# Designing a minibinder against a TlpA family reductase from Tenacibaculum

A tryptophan on a loop, just ahead of a pair of cysteines, is the landmark of this binding site. The target is a TlpA family protein disulfide reductase from Tenacibaculum, and the binder is a 65-residue miniprotein with two helices joined by an acidic loop. All structures and binding effects described here come from computation, not from measurement.

Target sequence: MRKLLAIVTIFVLVGCINTKEEPVPFSSEALADTFIGEDEQPITLQEVLNKYKGKKVMLEVCASWCKDCILGLHYVNKLKEKYPDVAFVFLSLDRTLPRWKRGIERFDFNGDHYFLKSEWDGAFGEFINLDQIPRYMVINEVGNISLMRAHKPQDPKLEKALQ

Starting binder: ELLDDEENMEELYKQLEKLFDQYKEFFEENEDNDDDDEDVDKLEEEIYEVYREYIKVLREEDRAR

A model of the two together, with the target as the first chain:
Amino acid sequence: MRKLLAIVTIFVLVGCINTKEEPVPFSSEALADTFIGEDEQPITLQEVLNKYKGKKVMLEVCASWCKDCILGLHYVNKLKEKYPDVAFVFLSLDRTLPRWKRGIERFDFNGDHYFLKSEWDGAFGEFINLDQIPRYMVINEVGNISLMRAHKPQDPKLEKALQ
Amino acid sequence: ELLDDEENMEELYKQLEKLFDQYKEFFEENEDNDDDDEDVDKLEEEIYEVYREYIKVLREEDRAR
């Protein structure tokens, strides 16, 4: 009887973990993943998130070779107009810095830009299960993930998370 | 005139799809291509030119209707 009560207590705590609608912290490994800024200097995910503390972040993993990323920008920019207090952050899977920079100059990626040097299988990519772009995420005002995955800027879960 | 804009936007969209498919296939066949591949750069330029027309028409359609 006492062991059953302990099992139920542990089960209740574990059973309340939610993977979609509950905010999820980044792992220490993901926070230590090092990106490249527009000044071509290293910057960790933790340092990036620190810049936006107090704001929601809409994060898009994208690339200038990605059709759906480019064609989705019109709708992303409509969200940016509607939610001016949200930081719009683009994390690029372009293969090289010159291609990344040309993409920023040519397309309407309006926001802040970082280069995902660790690509698909680095600490950040593994933590979020990065398997497709465009990948949309929402990070809340304290740096936790409030939307882990969307693939269309018109996904109603995306705008709902920005509200 | 509005029909012309919709037909033009659909044509530009199809052009972009074709160009992006070519771009993707290039990288799938050439995993070790370098930063300054001239054929890829020309394809990037073509994508950019068609994109500029596409987004211009899309913005005009949103403003009008």

The target's tryptophan, W65, begins a largely nonpolar stretch that includes C66, I70 and L71, with F107 nearby. Much of the remaining site is basic: K67, K78 and the arginines R95, R99, R102 and R106. The binder's first helix lies against W65, K67 and L71, and its loop passes R95 and R99. Its second helix runs from the arginines across F107 to H74 and K78.

Each mutant is made from the best design so far and compared with it.

## D41L

The short version for D41L: likely better binding. In the second helix, the binder's D41 forms salt bridges with the target's R99 and R102, whereas leucine packs against R102. The binder's E44 also loses its bridge to R99, but Y13 gains a hydrogen bond to the target's K67, and D35 a backbone hydrogen bond to R102.

Arginine has a hydrocarbon stem beneath its charged tip, so a nonpolar partner can suit it. Leucine may also relieve the crowding of negative charges in this part of the binder. D41L is carried forward.

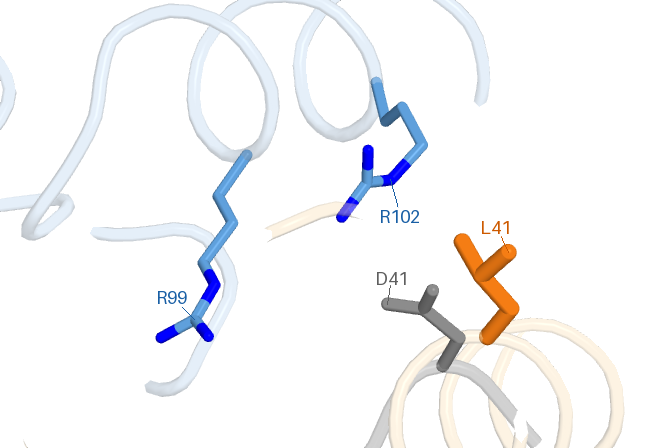
D41L beside the target's R99 and R102, with the old side chain in gray, the new one in orange and target residues in blue. Dashes in these pictures mark polar contacts in a single prediction; some don't hold up in repeat predictions, and the text doesn't count them.

## E17T and N33V

What E17T and N33V produce together is tighter predicted binding. In the first helix, E17 rests against the target's K67, and the shorter threonine hydrogen-bonds to it. In the loop, N33 only grazes the target's R99, while V33 makes a backbone hydrogen bond to it. The binder's F27 loses its contact with R95.

Either new bond could account for the gain, since the replacements are not tested separately. Both are kept.

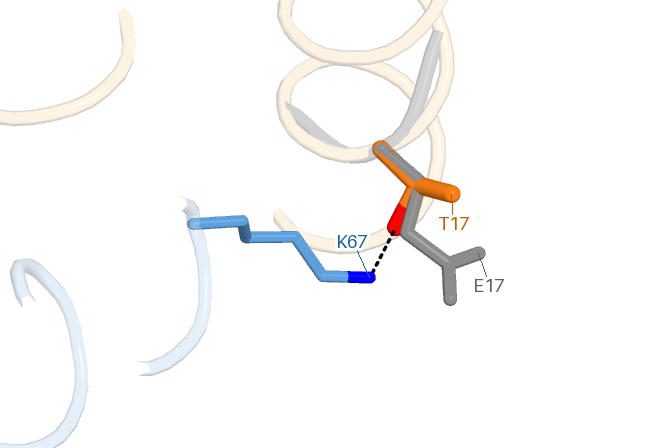
E17T beside the target's K67.

## E44P

E44P leaves the binder a far weaker one, by prediction. From the second helix, E44 forms salt bridges with the target's R102 and R106, and proline merely touches R106. Proline has no charge and lacks the backbone NH that a helix needs, so both lost pairing and a disturbed helix may contribute. E44 stays.

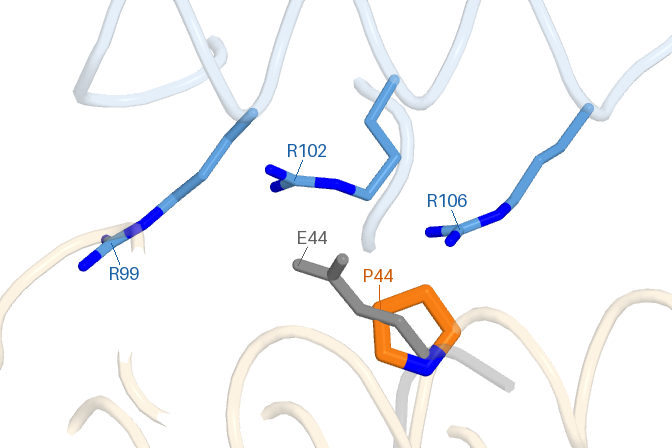
E44P with the target's R99, R102 and R106.

## Y23W and Y51F

The short version for Y23W with Y51F: likely worse binding. Position 23, in the first helix, packs against the target's W65 as either tyrosine or tryptophan. Position 51, in the second helix, still lies against I70 and F107 as phenylalanine, but without a hydroxyl it loses its hydrogen bond to D108.

The cost could come from that missing hydroxyl, from the change of ring at 23, or from both. Neither replacement is kept.

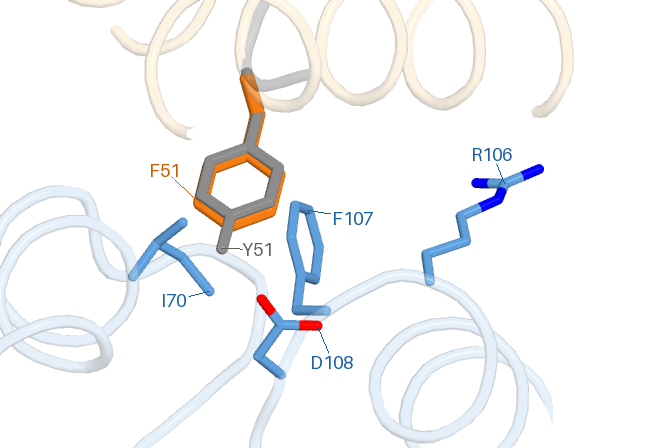
Y51F with the target's I70, R106, F107 and D108.

## D35W and I55Y

What D35W and I55Y produce is much weaker predicted binding. In the best design so far, the loop residue D35 hydrogen-bonds to the target's T96, packs against T96 and P98, forms a salt bridge with R99 and makes a backbone hydrogen bond to R102. Tryptophan engages only R99, through packing and a backbone hydrogen bond. In the second helix, tyrosine at 55 keeps isoleucine's contact with H74 and also reaches D108.

Elsewhere, the binder's Y13 loses its hydrogen bond to K67, L41 leaves R102, and E44 trades R106 for R99. Dismantling the network around a small acidic residue is a plausible cause, although I55Y may share the blame. Both are discarded.

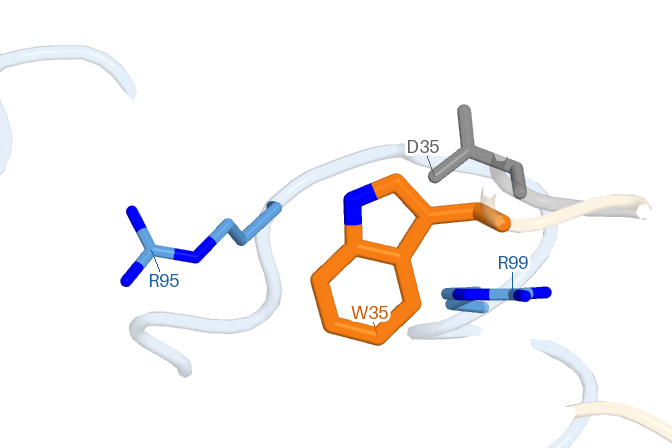
D35W with the target's R95 and R99, the old binder laid onto the new pose.

## E31Y

E31Y leaves the binder about equally good in the model. This loop position only brushes the target's R95, whether it holds glutamate or tyrosine, so there seems little to gain or lose. E31 remains.

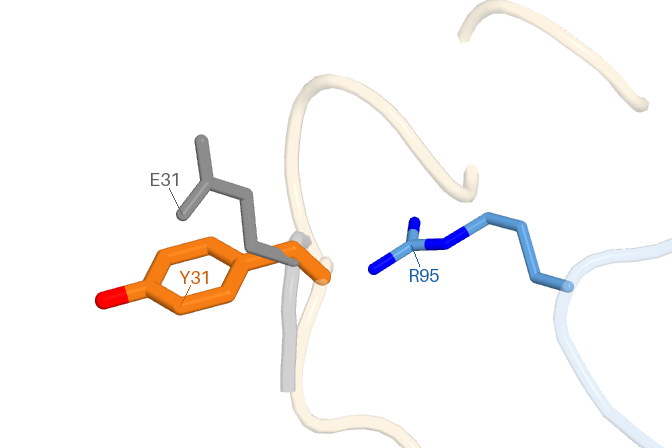
E31Y near the target's R95.

## E44H

The short version for E44H: likely far worse binding. Histidine packs against the target's R102 and F107 but forms neither of glutamate's salt bridges, to R102 and R106. Unlike proline, histidine has a normal backbone, so helix disruption is unlikely to explain both results. The shared loss is the carboxylate, which suggests that these arginines need a negative charge here. E44 is retained.

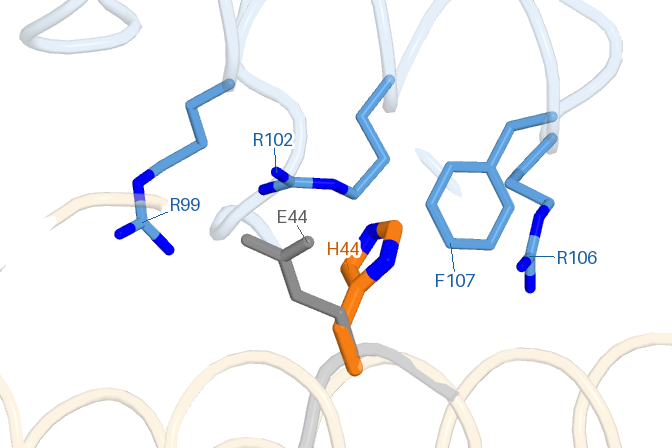
E44H with the target's R99, R102, R106 and F107.

## E45V

What E45V produces is essentially unaltered predicted binding. In the second helix, E45 forms a salt bridge with the target's R106, which valine scarcely reaches. The bridge appears dispensable, perhaps because the neighboring E44 already pairs with that arginine. The replacement is not adopted.

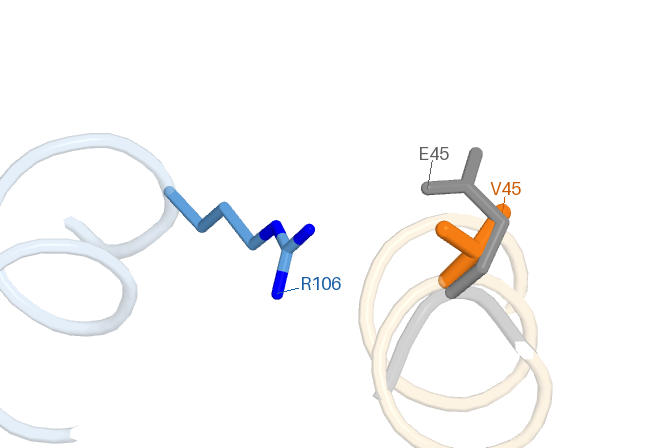
E45V near the target's R106.

## R59K

R59K leaves the binder with about the same predicted affinity. Late in the second helix, R59 forms a salt bridge with the target's D108. Lysine lies against H74 instead, and the binder's L58 gains contact with Y75. Either the new packing offsets the lost bridge or the bridge is worth little. R59 stays.

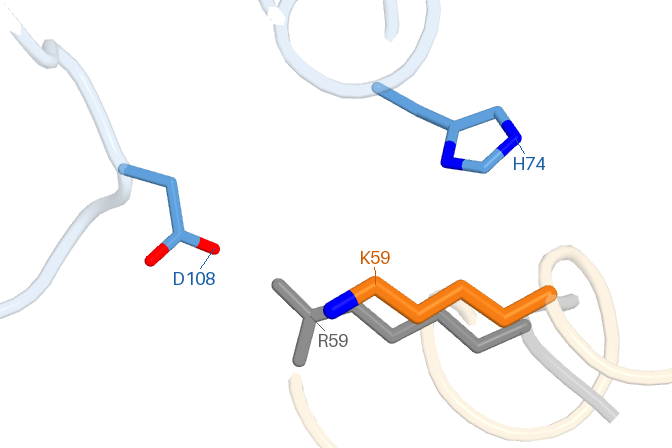
R59K with the target's H74 and D108.

## Y13T and R59H

The short version for Y13T with R59H: likely no change. In the first helix, Y13 hydrogen-bonds to the target's K67 and packs against L71, while threonine makes no consistent contact. Histidine at 59 gives up the bridge to D108 and hardly meets H74.

The lost contacts would suggest a penalty, so they do not explain the result. Both positions may simply contribute little. Neither replacement is kept.

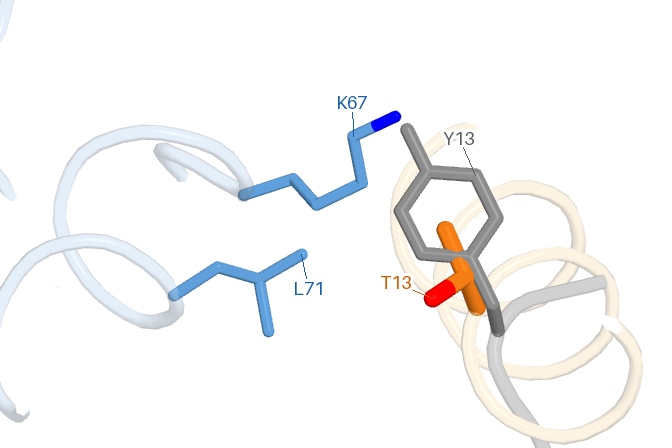
Y13T with the target's K67 and L71.

## V40L and D62E

What V40L and D62E produce is tighter modelled binding. Both lengthen a side chain in the second helix. V40 grazes the target's R102, and leucine grazes R99 as well. Glutamate at 62 preserves aspartate's hydrogen bond to H74 and salt bridge with K78, and adds packing against H74, although the binder's I55 loses contact with that histidine.

Extra reach with the same chemistry may improve the fit at either end of the helix, but the credit cannot be divided. Both are carried forward.

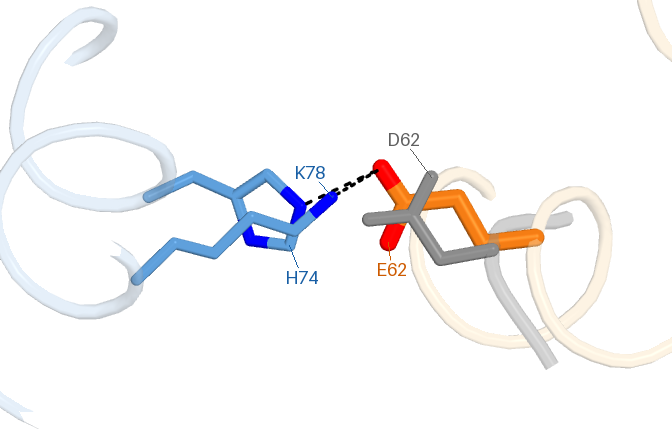
D62E with the target's H74 and K78.

## Y51R

Y51R leaves the binder's predicted strength about where it was. Like tyrosine, arginine packs against the target's I70 and F107. It turns the hydrogen bond to D108 into a salt bridge and adds a hydrogen bond to the backbone of I70. The binder's L16 also gains contact with L71, and E45 bridges to R106.

A long side chain with a polar tip can apparently stand in for the ring, though the added contacts bring no clear advantage. Y51 remains.

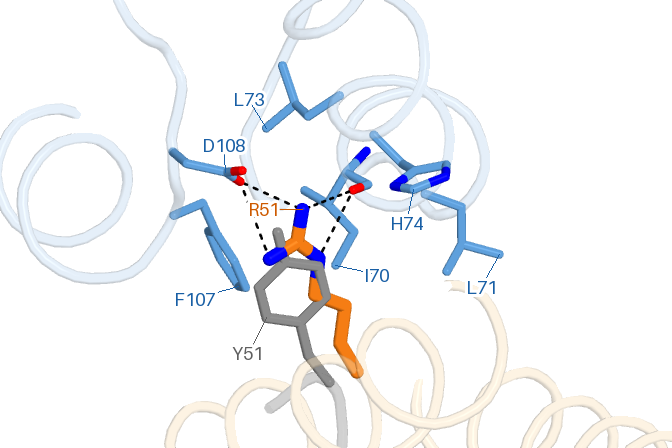
Y51R with the target's I70, L71, L73, H74, F107 and D108.

## F27Q

The short version for F27Q: likely better binding. Late in the first helix, F27 packs against the target's R99. Glutamine hydrogen-bonds to R99 and packs against R95. Other contacts appear too: the binder's Y13 packs against K67, K24 against W65 and L40 against R99.

An amide can accept a hydrogen bond from arginine, which probably suits this polar corner better than a bulky ring does. F27Q joins the best design so far.

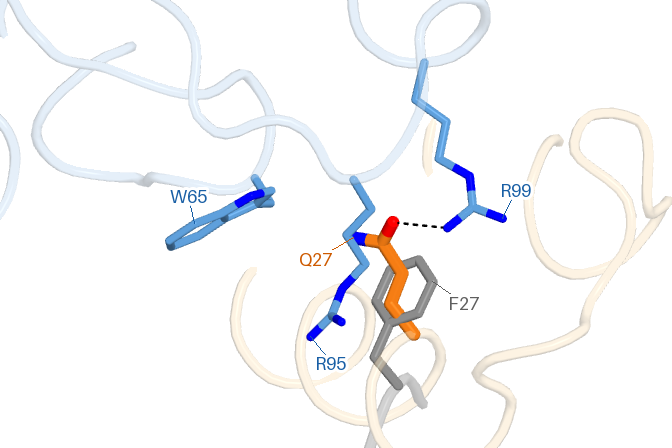
F27Q with the target's W65, R95 and R99.

## Y23F and Y51F

What Y23F and Y51F produce is weaker predicted binding. F23 still lies against the target's W65. Y51 now contacts I70, L71 and F107, and phenylalanine keeps all but L71. The binder's Y13 loses its packing against K67, and K24 leaves W65.

Y51 has no hydrogen bond to D108 in the best design so far, so that bond cannot explain both mutants containing Y51F. Each also removes the tyrosine at 23, which leaves the responsible position uncertain. Both tyrosines stay.

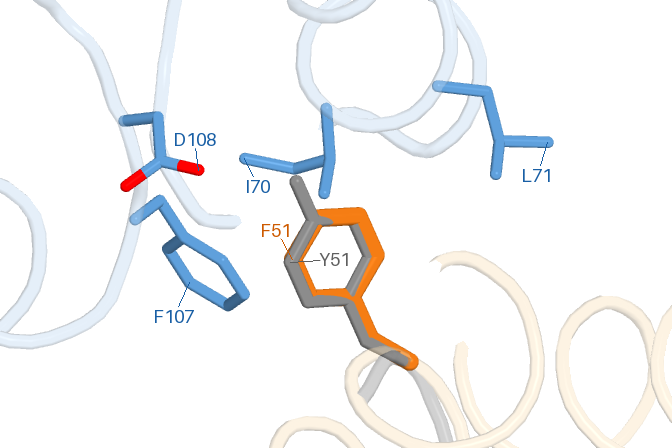
Y51F with the target's I70, L71, F107 and D108.

## E45D

E45D leaves the binder about as strong as before in the prediction. Aspartate keeps the salt bridge with the target's R106, while the binder's E44 loses its own bridge to that arginine. Together with E45V, this suggests that position 45 is tolerant and that one acidic partner may suffice for R106. E45 is retained.

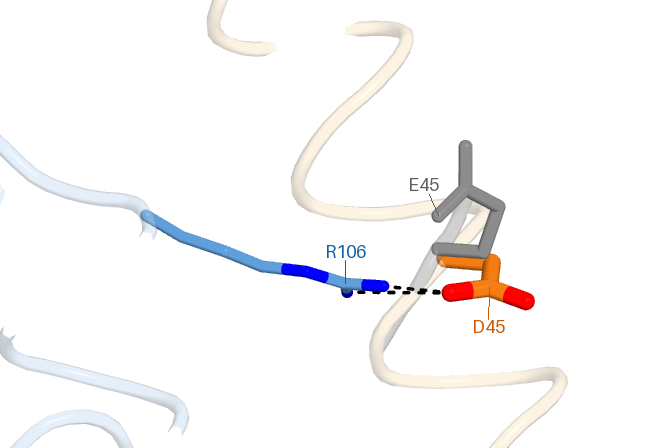
E45D beside the target's R106.

## T17S and R59K

The short version for T17S with R59K: likely no change. Serine keeps threonine's hydrogen bond to the target's K67 and also packs against it, while the binder's Y13 loses its packing there. R59 now has only glancing contact with H74 and D108, and lysine settles against H74. Either small hydroxyl side chain seems adequate at 17. Neither replacement is adopted.

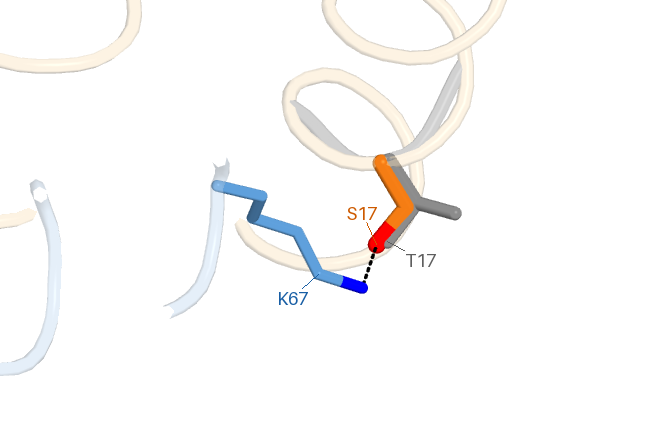
T17S beside the target's K67.

## The resulting design

The best design overall carries E17T, F27Q, N33V, V40L, D41L and D62E. It is predicted to bind far better than the starting design, and its interface is modelled with confidence.

Final binder: ELLDDEENMEELYKQLTKLFDQYKEFQEENEDVDDDDEDLLKLEEEIYEVYREYIKVLREEERAR

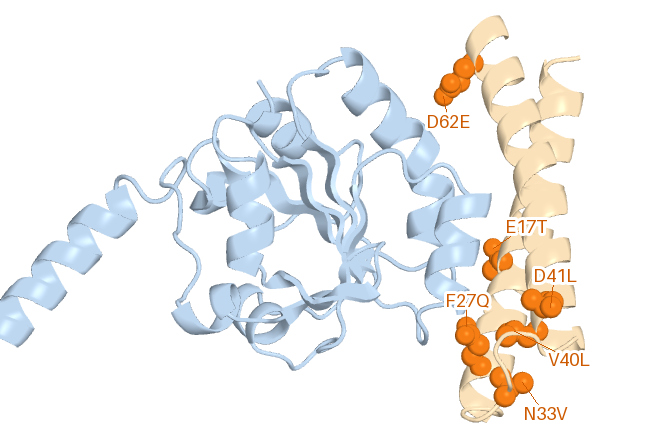
The whole final complex, with the target in pale blue, the binder in pale orange and the side chains that differ from the start as orange spheres.

## What this target wants from a binder

At the target's arginines, the predictions favor precisely placed acids among neutral neighbors. Glutamate at binder position 44, facing R102 and R106, has the clearest support. Aspartate at 35, near T96 and R99, also looks important, though it is changed only in a pair. Around these acids, the predictions prefer leucine at 41 and glutamine at 27.

On the nonpolar stretch, the favored design places aromatic rings at 20, 23 and 51, although F20 is never varied and arginine can substitute at 51. It also has a small hydroxyl side chain at 17 for the target's K67, and glutamate at 62 for H74 and K78. The gains at 17 and 62 come jointly with valine at 33 and leucine at 40, respectively.

Binder positions 13, 31, 45 and 59 appear tolerant of the replacements tried. The predictions argue against removing the acid at 44, combining bulky aromatics at 35 and 55, or pairing phenylalanine at 51 with a change of ring at 23.